# Pairing a minibinder with a strand of a halobacterial universal stress protein

An exposed β-strand poses a double chemical problem: its backbone needs hydrogen-bonding partners, while the side chains around it need surfaces of matching shape and polarity. On this target, a universal stress protein from Halobacteria, the strand running through V141 to I145 lies among both nonpolar and charged residues. All structures here are computed, and every effect on binding is inferred from those models without measurement.

Target sequence: MDRALIIAEPTDRGRELVEIAGEMAAGSGAELVLLRVIDESEYGRDLQRKAQTSMGDVDSVDELTKRAREATAELGDEVLGEDVSYTVEVLFGDLPDDVLAKADELGCDHVFIAGEKRSPTGKVLFGDTTQSVLLNFDGPVTSLIG

Starting minibinder: MDIDDYFEEFEAEVTPPIPLSEGVTLTIWKNKKGKFLAEVAHEDDDSNDLYFFSKDKELLEEFVNFVKKLL

Predicted starting complex, target first:
């Protein structure tokens, strides 16, 4: 593992995923790319919802990207040891194709992604993004599923 | 796509389930196309489970060694 792409969601599971990637990188000397993804479709629905309420300001893509970058860097600083090299990327786009393209662009040889959730019967249920990464990424994939 | 179809490609376990620590088990599967799946499963439903997917047996062995040291 030389460079890994970690889908760093602002959740307890996303934090645990970064922790695991950091432990693996410390053993191998790999570089981590912490990727925060802003779903373009969710952003569009949020804009419509906020416009209907007249109660909130509409955040620009640039403001969202800047805050996501800062929050992800803070997460990396809190979770990763000083011996782990990492960078932060923010992607505003369409899942999952833009995630796969980013991994290829950056030369990542491993993807870390959170799964959706586990059914009560113990079957694993992947969301569309996780599923597409599993089917289409040419390297190893590590996933946390809760 | 239904992820259940993806898991149905995995047949026999490559190894018997291996206890890693109290309530934590490692299980390895292999499908007909030579893909490996390693599952680190917790009895505690509130814990996240860890999954590793690779076609490379050497990378799978590295993952297994890593998990044994982590836990």
């Amino acid at each position: 593992m030389d460079r890994a792409l970690i889908i760093a969601e602002p959740t307890d599971r996303g934090r645990e995923l970064v922790e695991i990637a950091g432990e693996m990188a410390a053993g191998s000397g790999a570089e981590l790319v912490l990727l925060r993804v802003i779903d373009e479709s969710e952003y569009g629905r949020d804009l419509q919802r906020k416009a209907q309420t007249s109660m909130g300001d509409v955040d620009s893509v640039d403001e969202l990207t800047k805050r996501a970058r800062e929050a992800t860097a803070e997460l990396g600083d809190e979770v990763l040891g000083e011996d782990v090299s990492y960078t932060v990327e923010v992607l505003f786009g369409d899942l999952p194709d833009d995630v796969l393209a980013k991994a290829d662009e950056l030369g990542c040889d491993h993807v870390f992604i959170a799964g959706e959730k586990r059914s009560p019967t113990g079957k694993v249920l992947f969301g569309d993004t996780t599923q597409s990464v599993l089917l289409n990424f040419d390297g190893p994939v590590t996933s946390l599923i809760g | 796509m239904d992820i259940d179809d993806y898991f149905e490609e995995f047949e026999a376990e490559v190894t018997p389930p291996i206890p890693l620590s109290e309530g934590v088990t490692l299980t390895i599967w292999k499908n007909k196309k030579g893909k490996f799946l390693a599952e680190v499963a917790h009895e505690d439903d509130d814990s996240n489970d860890l999954y590793f997917f690779s076609k490379d047996k050497e990378l799978l062995e590295e993952f297994v060694n890593f998990v044994k040291k982590l836990l």

The binder pairs its fourth strand with the target through the backbones of D49, Y51 and F53. Its first helix lies against target V124, F126 and L135, and its second against target I20, E23 and M24. Each variant is compared with the reference, the best design so far, which is initially the starting sequence.

## The paired strand and its neighbor

The E39Q variant shows unchanged predicted binding. Binder E39, on the third strand, only grazes target R118, and glutamine keeps no steady target contact. The negative charge therefore seems dispensable.

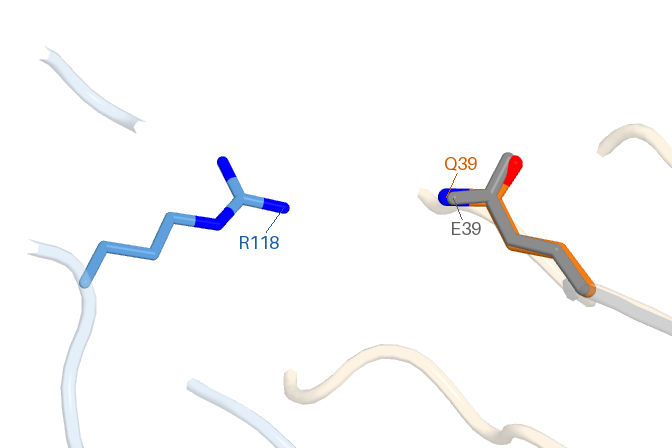
Binder mutation E39Q beside target R118, with the old side chain gray, the new one orange and target residues blue. The close-ups each come from a single predicted structure, whose polar contacts are dashed; the text follows the consensus of the predictions, so the two can differ.

With K35M, modelled binding holds steady. The lysine, also on the third strand, merely brushes target L134, and methionine, although nonpolar, makes no lasting contact.

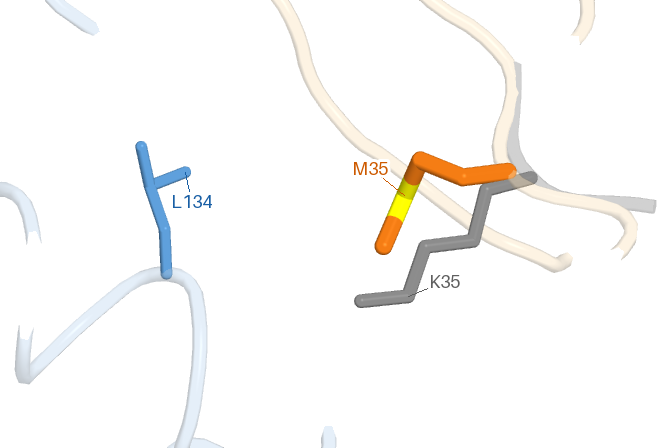
Binder mutation K35M near target L134.

The model suggests that E39G hinders recognition of the target. Glycine gives up only the faint contact with target R118, which glutamine lost harmlessly. A likelier cause is that its flexible backbone destabilizes the binder's sheet.

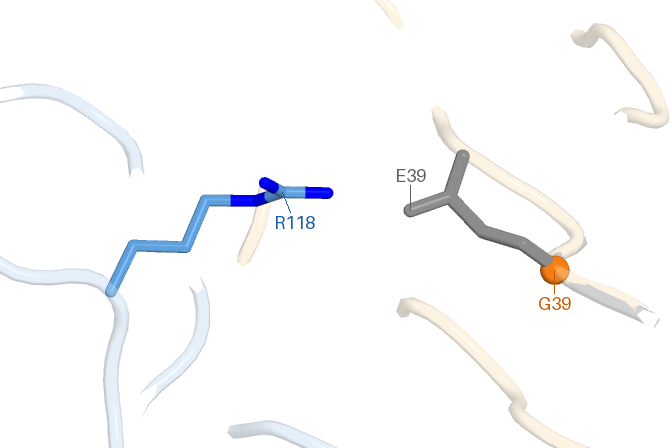
Binder mutation E39G near target R118.

L50T is predicted to cause a large impairment. Binder L50 projects from the paired strand onto target I20, T142 and L144, which the shorter, more polar threonine scarcely reaches. Binder F63 also loses target M24, suggesting that the disturbance spreads to the second helix.

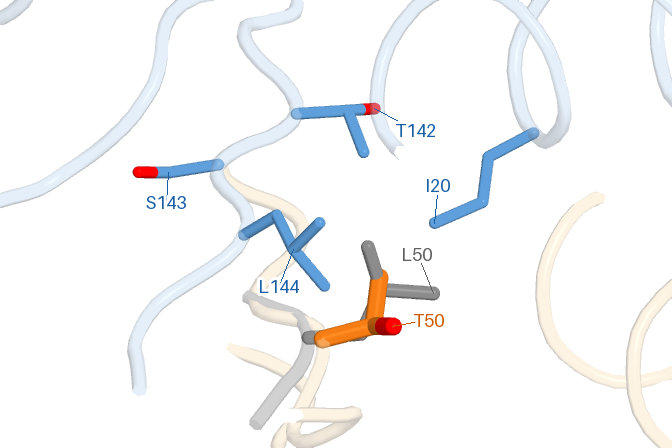
Binder mutation L50T with target I20, T142, S143 and L144.

For E39Y, the computed verdict is detrimental. Tyrosine turns the glancing contact with target R118 into a hydrogen bond and close packing, but binder L50 loses target T142. Accommodating the ring may shift the paired strand at a cost greater than the gain.

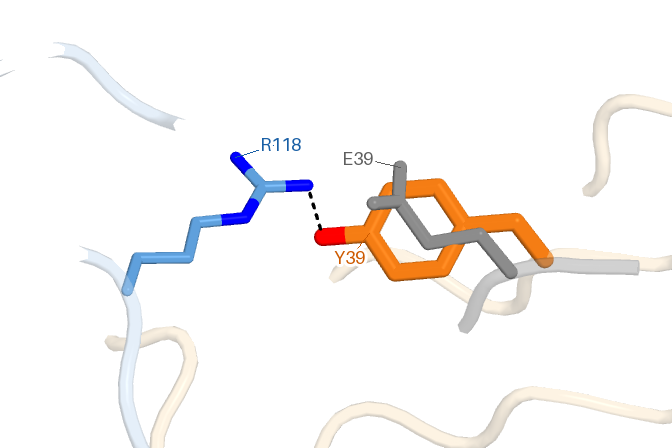
Binder mutation E39Y beside target R118.

The Y51E variant shows poorer predicted binding. Glutamate keeps the tyrosine's backbone pairing with target S143 and its contacts with target V124 and I145, but drops the hydrogen bond to target R118. A charge is probably costly against these nonpolar side chains, and binder L50 and F63 also lose some packing.

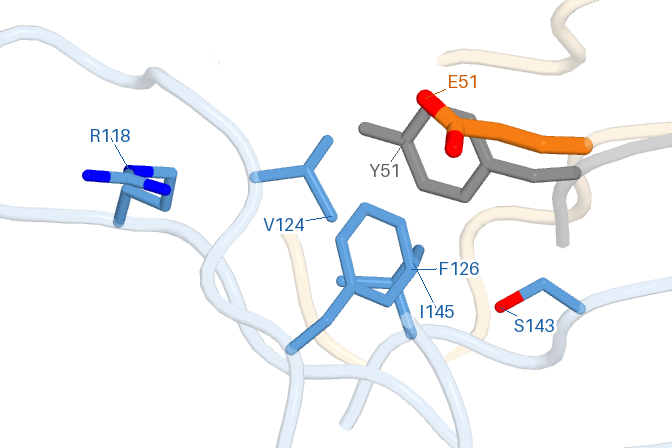
Binder mutation Y51E with target R118, V124, F126, S143 and I145.

With L50S, modelled binding deteriorates sharply, and the complex has no reliable predicted arrangement. There are thus no new contacts to interpret, but small, polar serine presumably cannot replace leucine against target I20, T142 and L144.

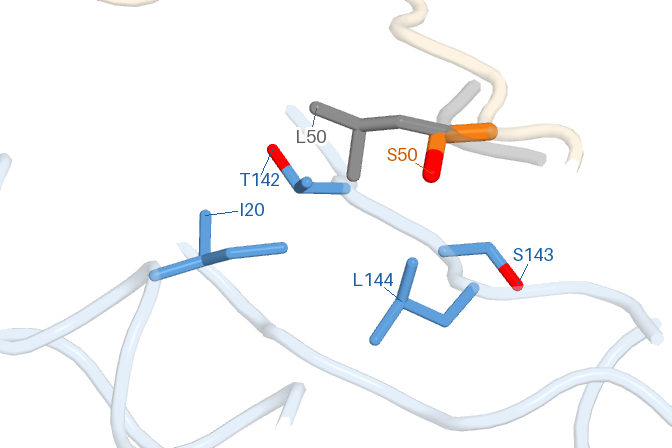
The L50S variant overlaid on the reference pose, with target I20, T142, S143 and L144.

The model suggests that F36L does not affect recognition. Neither residue at this third-strand position holds a steady contact with the target. Changes elsewhere, including a salt bridge from binder D4 to target K123, bring no net benefit.

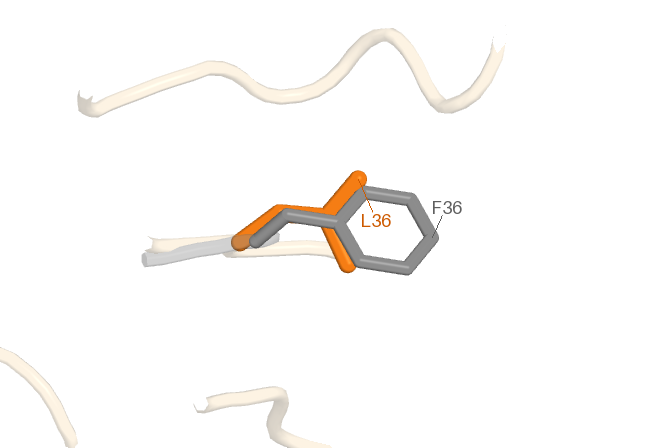
Binder mutation F36L, with no target residue close enough to draw.

L50I is a probable impairment. Isoleucine retains target I20 and L144 but loses T142, and binder F63 again leaves target M24. Since leucine and isoleucine match in size and hydrophobicity, branching next to the backbone appears to fit this site less well.

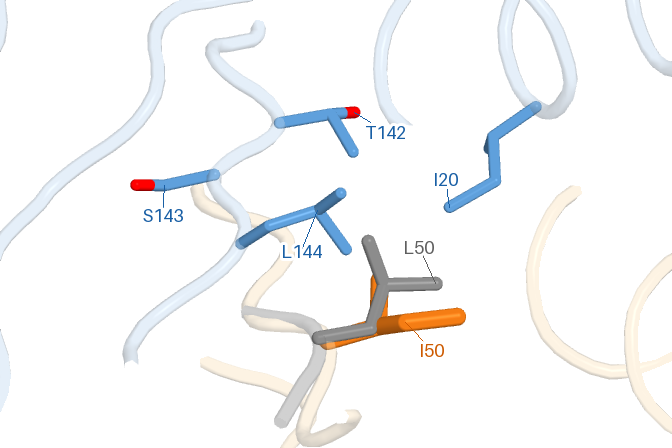
Binder mutation L50I with target I20, T142, S143 and L144.

For Y51L, the computed verdict is inconsequential. Leucine preserves the packing on target V124 and I145 and the backbone pairing with target S143, while forfeiting the hydrogen bond to target R118. Glutamate lost that same bond and fared worse, so nonpolar character seems to matter more here than the hydroxyl.

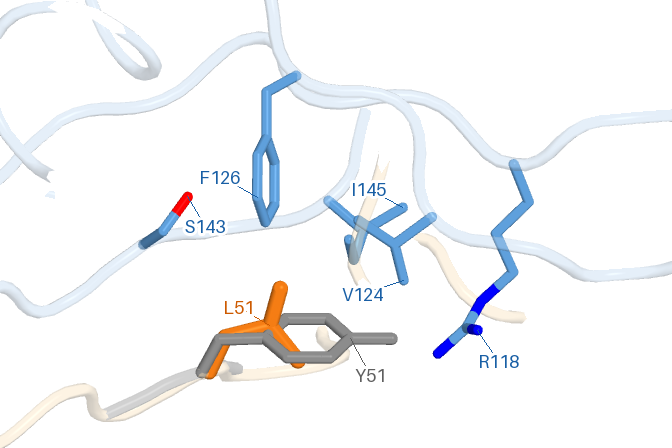
Binder mutation Y51L with target R118, V124, F126, S143 and I145.

The L50W variant shows much poorer predicted binding. Tryptophan still meets target I20 and L144 but no longer T142, and a salt bridge gained between binder D4 and target K123 does not compensate. The indole is probably too bulky for a space that leucine fits.

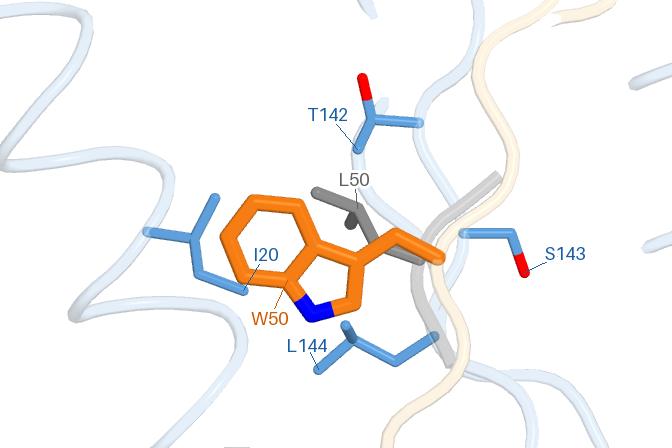
Binder mutation L50W with target I20, T142, S143 and L144.

With D49E, modelled binding weakens. The backbone stays paired with target I145, but the aspartate's salt bridge to target R118 disappears. The charge is the same, so the extra methylene likely carries the carboxylate out of position.

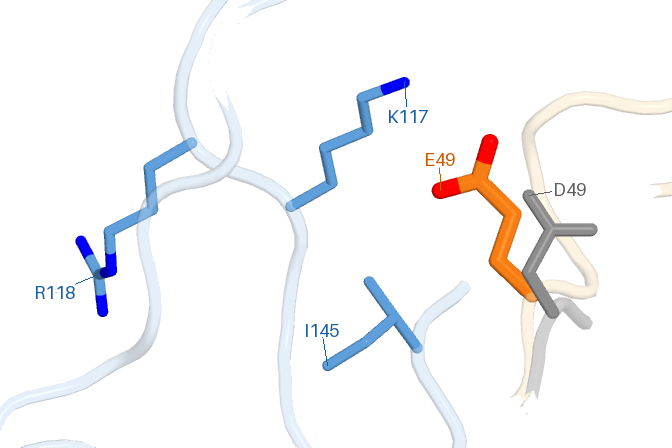
Binder mutation D49E with target K117, R118 and I145.

The model suggests that S54F severely hinders recognition, yielding no dependable structure for the complex. Binder S54 rests against target P140 at the end of the paired strand, where there may be no room for a phenyl ring.

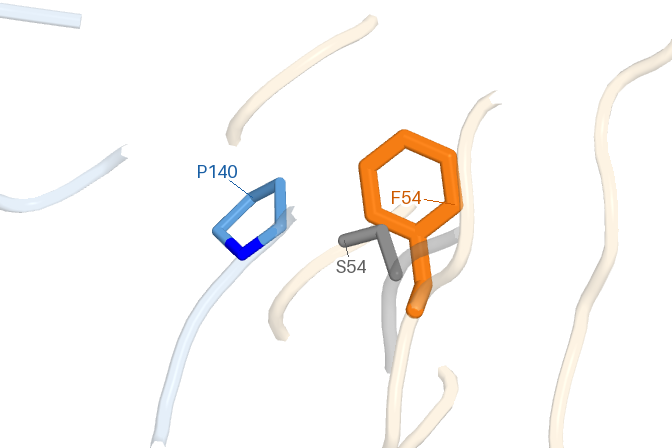
Binder mutation S54F beside target P140.

Y51W is a probable improvement. Tryptophan gives up the hydrogen bond to target R118, keeps target V124, I145 and the pairing with S143, and additionally reaches target F126. Covering more of this nonpolar patch plausibly outweighs contacts lost elsewhere, such as that of binder L50 with target L144. This variant becomes the reference.

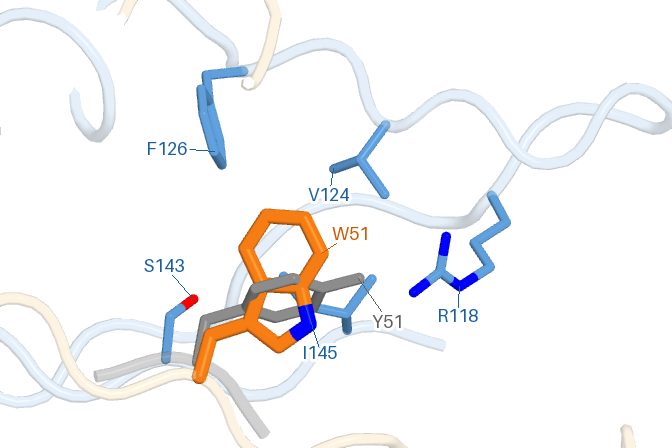
Binder mutation Y51W with target R118, V124, F126, S143 and I145.

## The rim of the interface

For L70K, made on the Y51W reference, the computed verdict is neutral. Near the end of the binder's second helix, leucine's packing against target E23 gives way to a salt bridge, while binder F53 loses target F126. An ion pair at the rim may gain little because water competes for both charges.

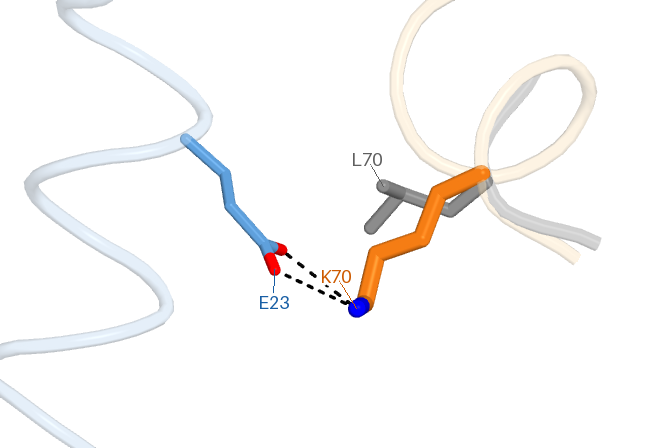
Binder mutation L70K beside target E23.

The S47Y variant shows essentially unchanged predicted binding. This binder loop position has no stable target contact as either serine or tyrosine. Elsewhere, binder Y6 gains contacts with target L134 and L135 as binder M1 loses others, apparently an even exchange.

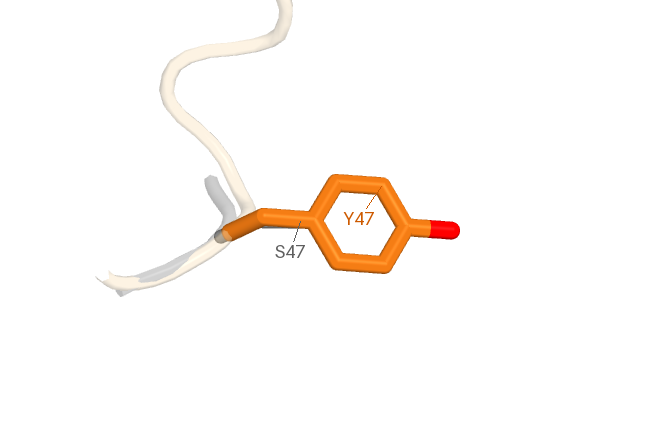
Binder mutation S47Y, with no target residue near enough to show.

## The nonpolar patch and the sheet behind it

With F53V, modelled binding deteriorates. The binder's phenylalanine spans target F126, L134 and V141, whereas valine packs only against L134, though its backbone still pairs with V141. The smaller side chain probably leaves the patch underfilled, and rearranged contacts along the binder's first helix do not make up for it.

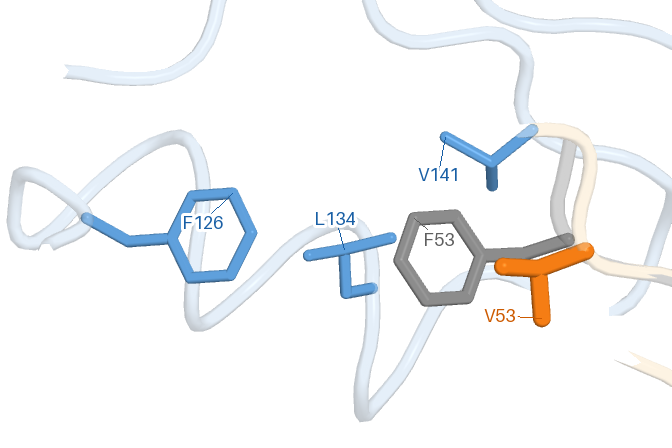
Binder mutation F53V with target F126, L134 and V141.

The model suggests that W29K greatly enhances recognition, although neither residue at this second-strand position makes steady contact with the target. Binder M1 releases target F126 and Q131, while binder I3 gains target Q131 and L135 and binder Y6 hydrogen-bonds to the backbone of target L134. The mutation may help the first helix settle, but similar contacts appeared in variants that did not improve, so they leave the size of the gain unexplained. Y51W + W29K becomes the reference.

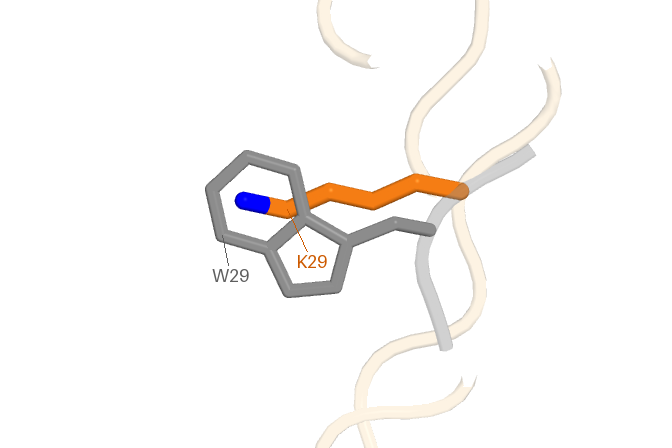
Binder mutation W29K, with no target residue within drawing range.

F53A is predicted to cause a large impairment. Alanine keeps the backbone pairing with target V141 but loses the ring's packing on both L134 and V141, and binder F7 also parts from target L134. As with valine, backbone hydrogen bonds seem unable to offset missing nonpolar bulk.

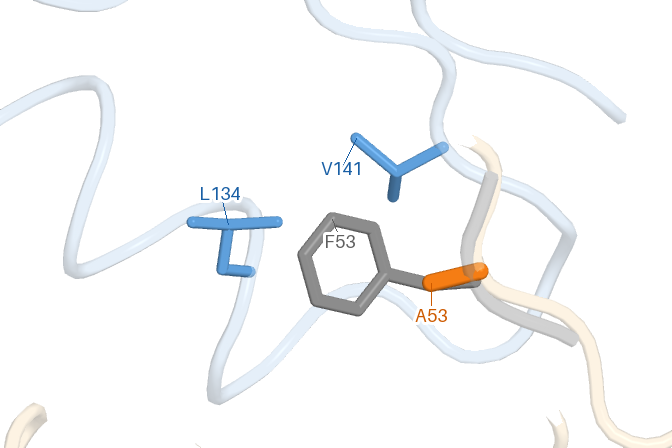
Binder mutation F53A with target L134 and V141.

## What the target asks of a binder

The best design is Y51W + W29K, with a confidently modelled interface and predicted binding far better than at the start.

Final sequence: MDIDDYFEEFEAEVTPPIPLSEGVTLTIKKNKKGKFLAEVAHEDDDSNDLWFFSKDKELLEEFVNFVKKLL

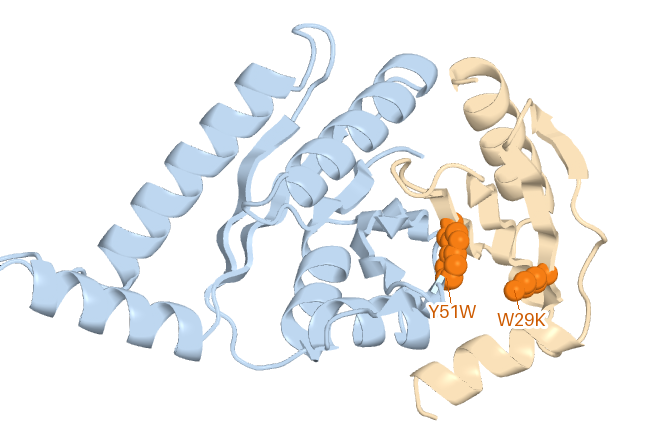
The final complex, with the target pale blue, the binder pale orange and the side chains that differ from the start as orange spheres.

The predictions favor a binder strand that pairs with target V141, S143 and I145 and carries closely fitted side chains. Binder position 50 prefers leucine, against target T142 and L144, to every replacement tried. Position 51 needs a nonpolar side chain, best of all tryptophan, which covers target V124, F126 and I145. Position 53 favors phenylalanine over target L134 and V141. At position 49, the short aspartate is preferred, and in the final model it forms a salt bridge with target K117.

Around this core, binder I3, Y6 and F7 cover the region of target F126, L134 and L135, while binder F52 and L59 meet target P140, although none of these was varied. Away from the contact surface, the models strongly favor lysine over tryptophan at binder position 29.

The changes to avoid, by these predictions, are reshaping L50, placing an acid at 51, shrinking F53, crowding target P140 with a ring at 54, and putting glycine or tyrosine at 39. Adding polar contacts at the rim brings no predicted gain in the cases tried, so the fit along the paired strand deserves attention first.